Client: Which surface does my 74-residue minibinder cover on the Actinomycetes DNA mismatch repair protein MutT?

Target: MDIRVAAYGVIVDNDRILLAHWNEGGRSGWTLPGGGIDPGEDPVDAVVREIAEETGYEAVAGDLLGIDSHIVPAEARFVEDAGPLHALRIVYRASVVGGTLTNELDGTTDEARWFPLHSIPSRRVELVNVALGMAGLA

Starting binder: DDDEDEEFDEAAFDDLVEKYLREAEREFAGRRDSARRRRLVRRLARRYARRAYFRGRPERRAILRAFLNAVRRV

Consultant: It covers several strands, an acidic helix bearing E50, E53 and E54, and a loop containing R77 and F78. All structures and outcomes here come from comparing computed models, not from measurement.

Client: Can the R42T+R51Y+Y53R variant out-bind the starting design, our first incumbent?

Consultant: No, it is predicted to fall far short. In the incumbent's second helix, R42 forms a salt bridge with target D38, R51 grazes target E24, and Y53 rests on target F78. The variant has no reliable placement, and no single mutation can be blamed.

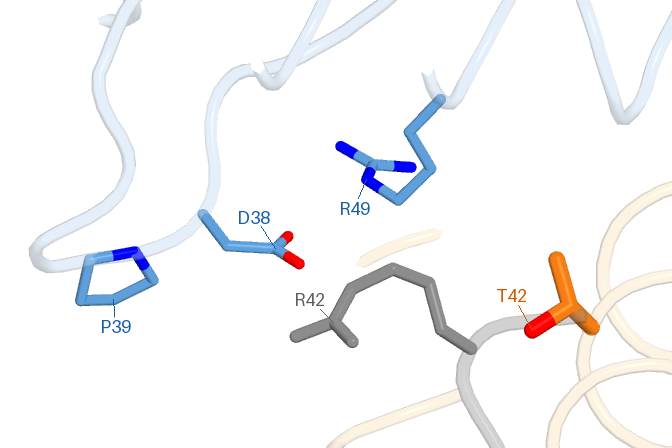
R42T near target D38 and R49, with the old side chain gray, the new one orange and target residues blue. Throughout, dashed lines are the polar contacts of just the one model drawn; a bond that most other predictions lack is treated as absent in the text.

Client: How does F8W+L16F+K19H fare against the incumbent?

Consultant: Better in the predictions, so it takes over. Loop residue W8 keeps target W22 and V125 and adds T108. In the first helix, F16 still meets target F78, while H19 settles against F78 and V79, which lysine only brushed. Broader ring packing may explain the joint gain.

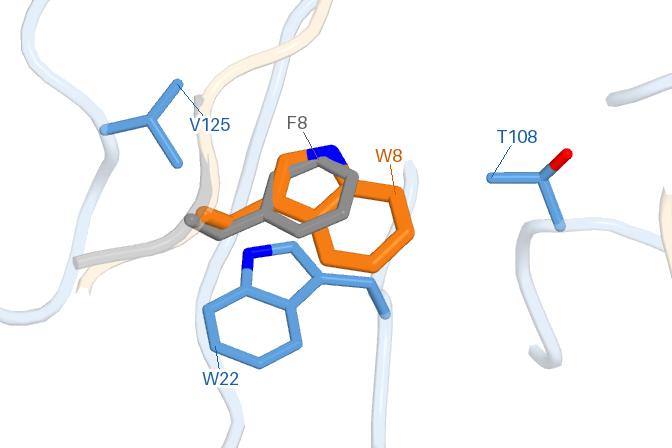
F8W beside target W22, T108 and V125.

Client: Your verdict on A11R+D15N: tighter, looser or the same?

Consultant: Much looser, as modelled, with no dependable pose. Binder A11 sits by target H70, V72, L85 and A87, where arginine probably cannot fit. Asparagine also removes the charge that pairs binder D15 with target R4 and R77.

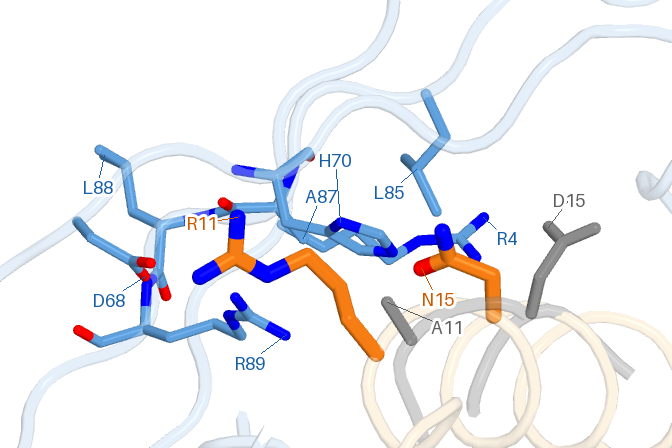
D15N and A11R laid onto the earlier pose, near target R4, H70, L85 and A87.

Client: Is D9E+R22Y worth it?

Consultant: Not for binding; no change is expected, and the incumbent stays. Binder E9 keeps the hydrogen bond to target H70 and adds a salt bridge to R89. Tyrosine removes a positive charge near target R4 but finds no steady partner. Lost packing on target T108 and V72 may offset these benefits.

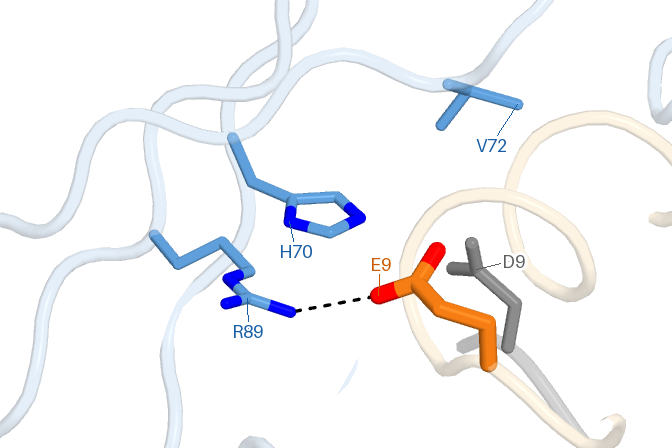
D9E near target H70, V72 and R89.

Client: Does binding survive E10V+A11L intact?

Consultant: No, it is predicted to weaken greatly, leaving no trustworthy pose. Valine cannot reproduce binder E10's hydrogen bond to target T31, and leucine may crowd the strands facing position 11.

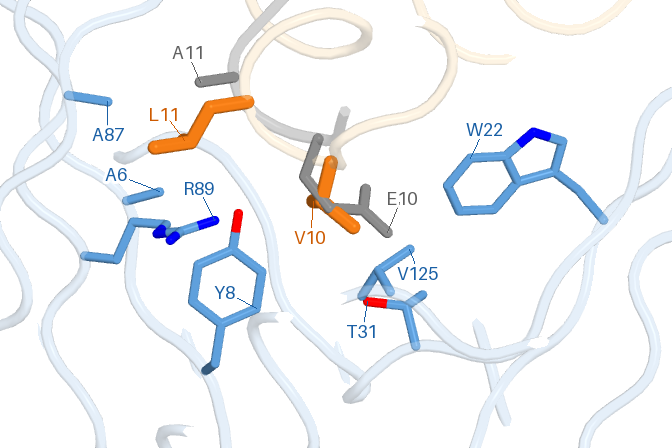
A11L and E10V near target Y8, T31 and A87.

Client: Which binds more tightly, E6R or the incumbent?

Consultant: E6R, by prediction, and it is carried forward. This loop position gives up a salt bridge with target R27 but hydrogen-bonds to it through the backbone, as binder D3 now does too. The arginine also lies against target A76 and bonds to its backbone, plausibly anchoring the loop.

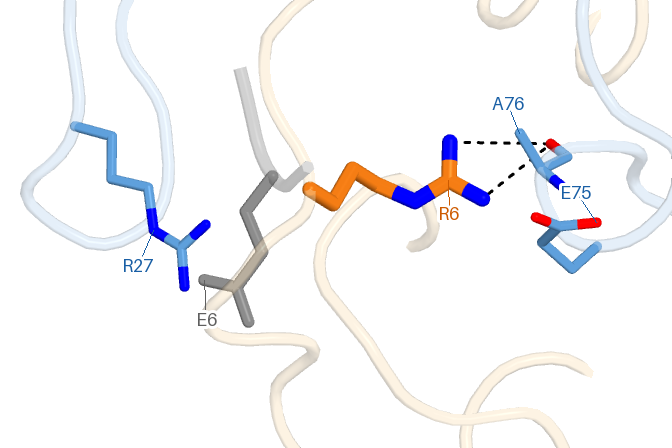
E6R near target R27, E75 and A76.

Client: Can R6Q+F54Y out-bind the new incumbent?

Consultant: No, its computed binding falls short. Glutamine loses target A76 and only skims R27, while tyrosine keeps phenylalanine's contacts with target W22, E24 and R27. That suggests position 6 is responsible, without proving it.

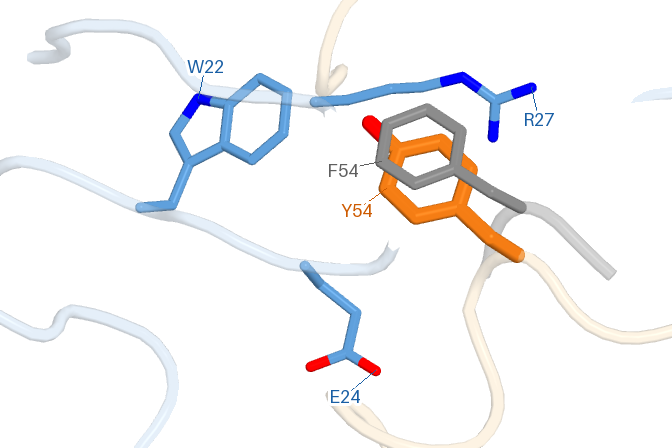
F54Y beside target W22, E24 and R27.

Client: Briefly, how does D14Q+R22E fare?

Consultant: It is predicted to fare better and becomes the incumbent. Binder Q14 retains the hydrogen bond to target G36's backbone and adds packing against G35. Further along the first helix, E22 forms a salt bridge with target R4, which arginine would tend to repel. Either mutation could supply the gain.

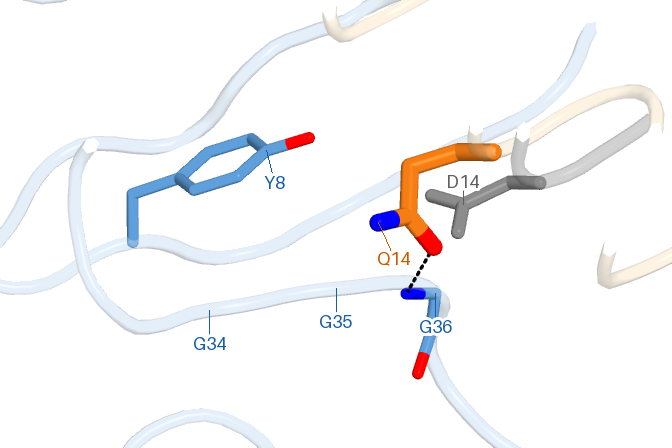
D14Q near target Y8, G35 and G36.

Client: Tighter, looser or the same for A11S+D15E+F16K?

Consultant: Far looser in the model, though the contacts hardly explain it. Binder S11 still grazes the strands, E15 still pairs with target R4 and R77, and K16 still touches target F78. Binder E10 does lose its hydrogen bond to target Y8, perhaps reflecting a poorer fit.

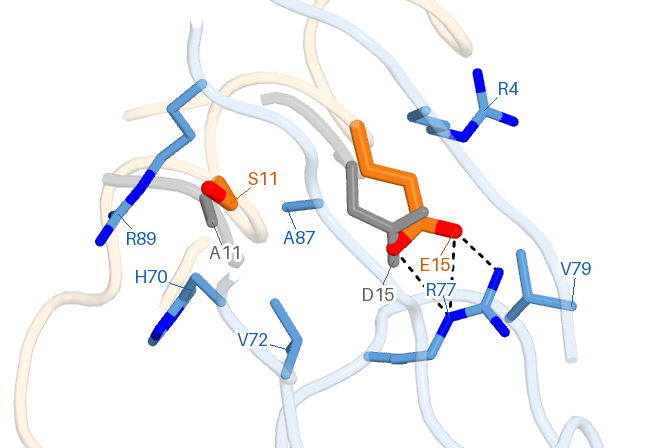
D15E and A11S near target R4, H70 and R77.

Client: I'm thinking about R6W+D15W. Worth it?

Consultant: Probably not; binding is predicted to fall sharply, with no convincing placement. Tryptophan cannot replace binder D15's salt bridges to target R4 and R77, and losing binder R6 endangers the hold on target A76.

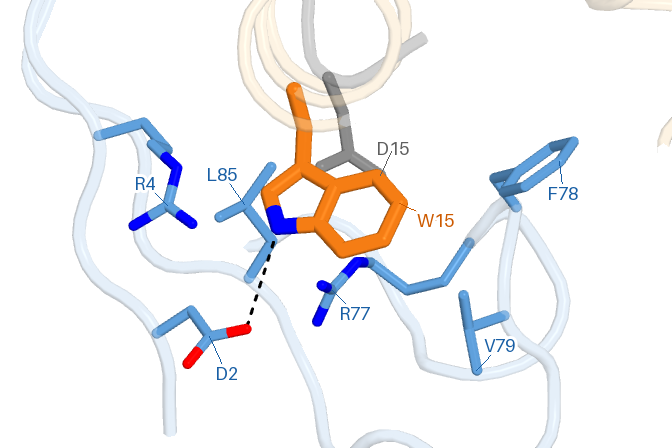
D15W near target R4, R77 and F78.

Client: Does binding come through A11F+R42H intact?

Consultant: No, a large loss is expected. Binder F11 presses against target R4, A6, A87 and R89, and the pose shifts, breaking binder E10's hydrogen bond to target T31. Histidine meanwhile loses the salt bridge to target D38. The new ring may be pushing the binder out of position.

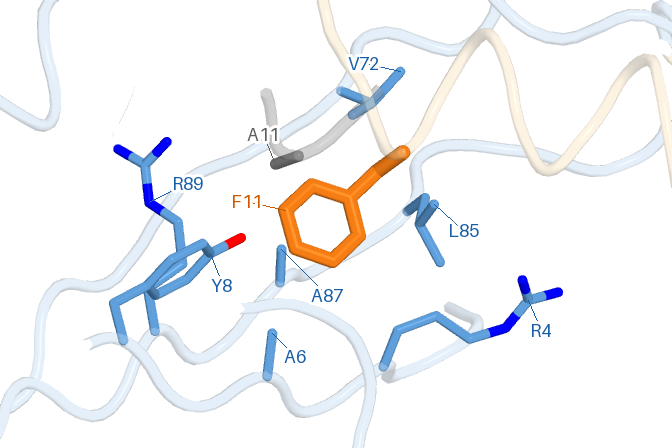
A11F among target R4, A6, A87 and R89.

Client: Compare D5E+R46M+R47Q with the incumbent: which binds more tightly?

Consultant: The incumbent, by a wide predicted margin; the variant cannot be placed reliably. Binder D5 and R47 have no stable partners, whereas R46 pairs with target E50, E53 and E54. Removing the charge facing that acidic cluster is the likeliest cause.

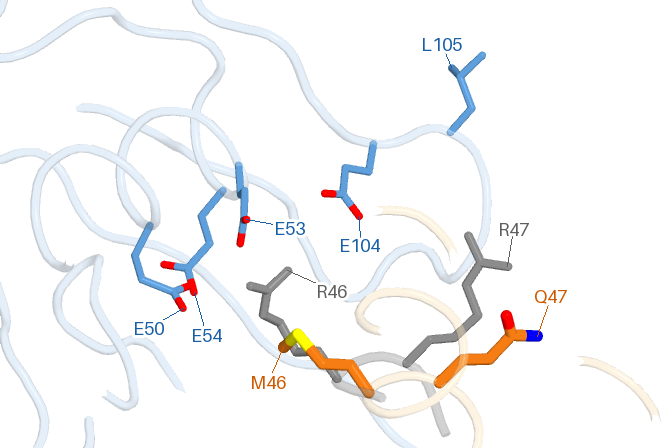
R46M and R47Q near target E50, E53 and E54.

Client: Can E10D out-bind the incumbent?

Consultant: No, it is modelled as weaker. Aspartate keeps the hydrogen bond to target Y8 and gains a salt bridge with R89, but loses the T31 bond and the packing against Y8. With the charge unchanged, glutamate's extra reach seems to matter.

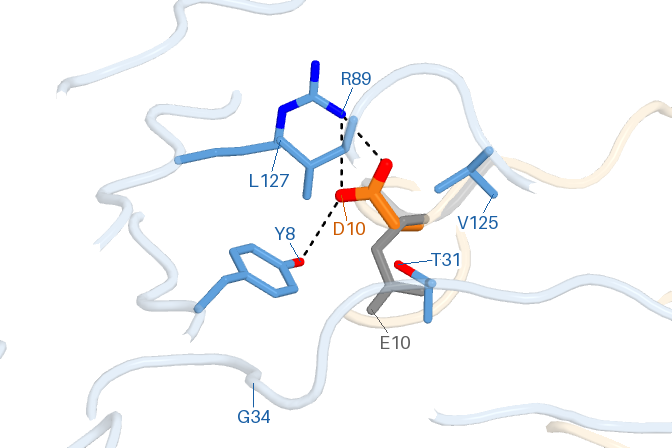
E10D near target Y8, T31 and R89.

Client: How does R47Q fare alone?

Consultant: About equally, by prediction, so the incumbent stands. Arginine has no steady contact here, and glutamine only brushes target T108. This strengthens the suspicion against R46M in the earlier combination.

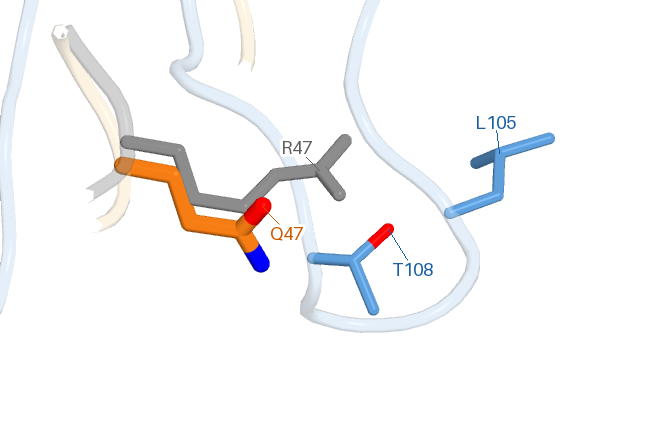
R47Q near target L105 and T108.

Client: And your verdict on A11T?

Consultant: Much looser, the predictions say. Threonine turns alanine's light touch into hydrogen bonds with target H70 and R89 and packing against H70, V72 and A87. However, binder D9 loses its hold on H70. Even a modest enlargement here seems to disturb neighbouring interactions.

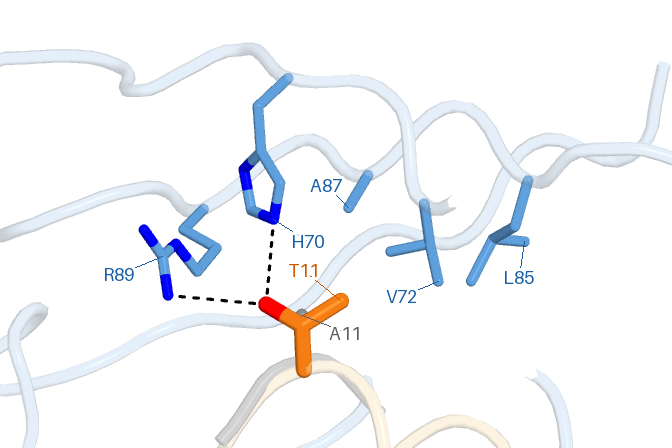
A11T among target H70, V72, A87 and R89.

Client: Would E18G+R46K be worthwhile?

Consultant: Probably, yes. A gain is predicted, and both mutations are kept. Lysine preserves the salt bridges to target E50, E53 and E54, so positive charge appears sufficient there. Glycine largely withdraws from target R4, while binder D15 now packs against it. Which mutation helps is unresolved.

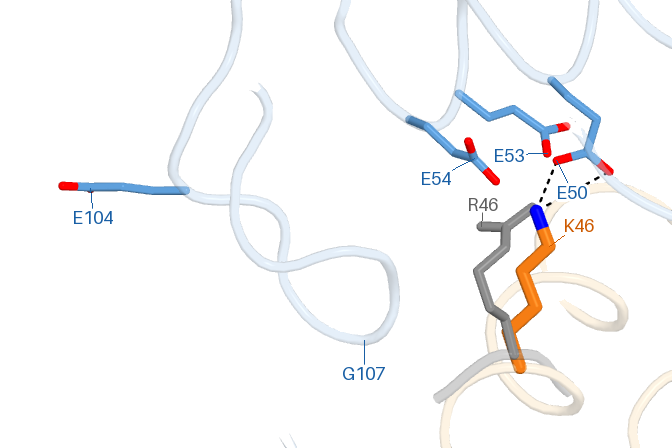
R46K facing target E50, E53 and E54.

Client: Does binding survive F16Y+F54E?

Consultant: No, it is expected to weaken greatly. Binder Y16 still rests on target F78, but glutamate at loop position 54 loses target W22 and brings a negative charge beside target E24. That looks the likelier cause, though the mutations are not separated.

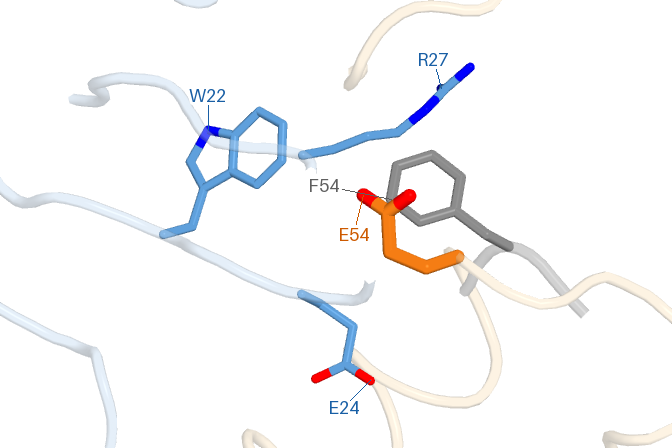
F54E beside target W22, E24 and R27.

Client: Which design is best overall?

Consultant: The one carrying E6R+F8W+D14Q+L16F+E18G+K19H+R22E+R46K. It is predicted to bind far better than the start, with a confidently modelled interface.

Final binder: DDDEDREWDEAAFQDFVGHYLEEAEREFAGRRDSARRRRLVRRLAKRYARRAYFRGRPERRAILRAFLNAVRRV

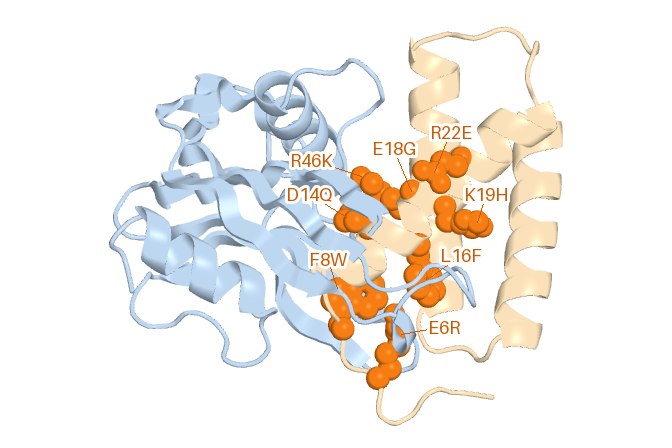
The final complex, with the target pale blue, the binder pale orange and side chains that differ from the start as orange spheres.

Client: So what does this target want from a binder?

Consultant: The predictions favor matched charges: binder D15 facing target R4 and R77, binder E22 facing R4, and binder R42 and K46 facing target D38 and the acidic helix. They favor glutamate at position 10, long enough to reach target T31, and arginine at 6, reaching target A76.

Rings appear suited to binder positions 8 and 54, against target W22, and to 16 and 19, against target F78. Binder Q14 fits along target G35 and G36. Many of these preferences rest on combined mutations, so they remain inferences.

Keep alanine at 11, since every variant enlarging it has much weaker predicted binding, even when it gains contacts. The predictions also argue against replacing binder D15, shortening E10, neutralizing position 46 or putting an acid at 54.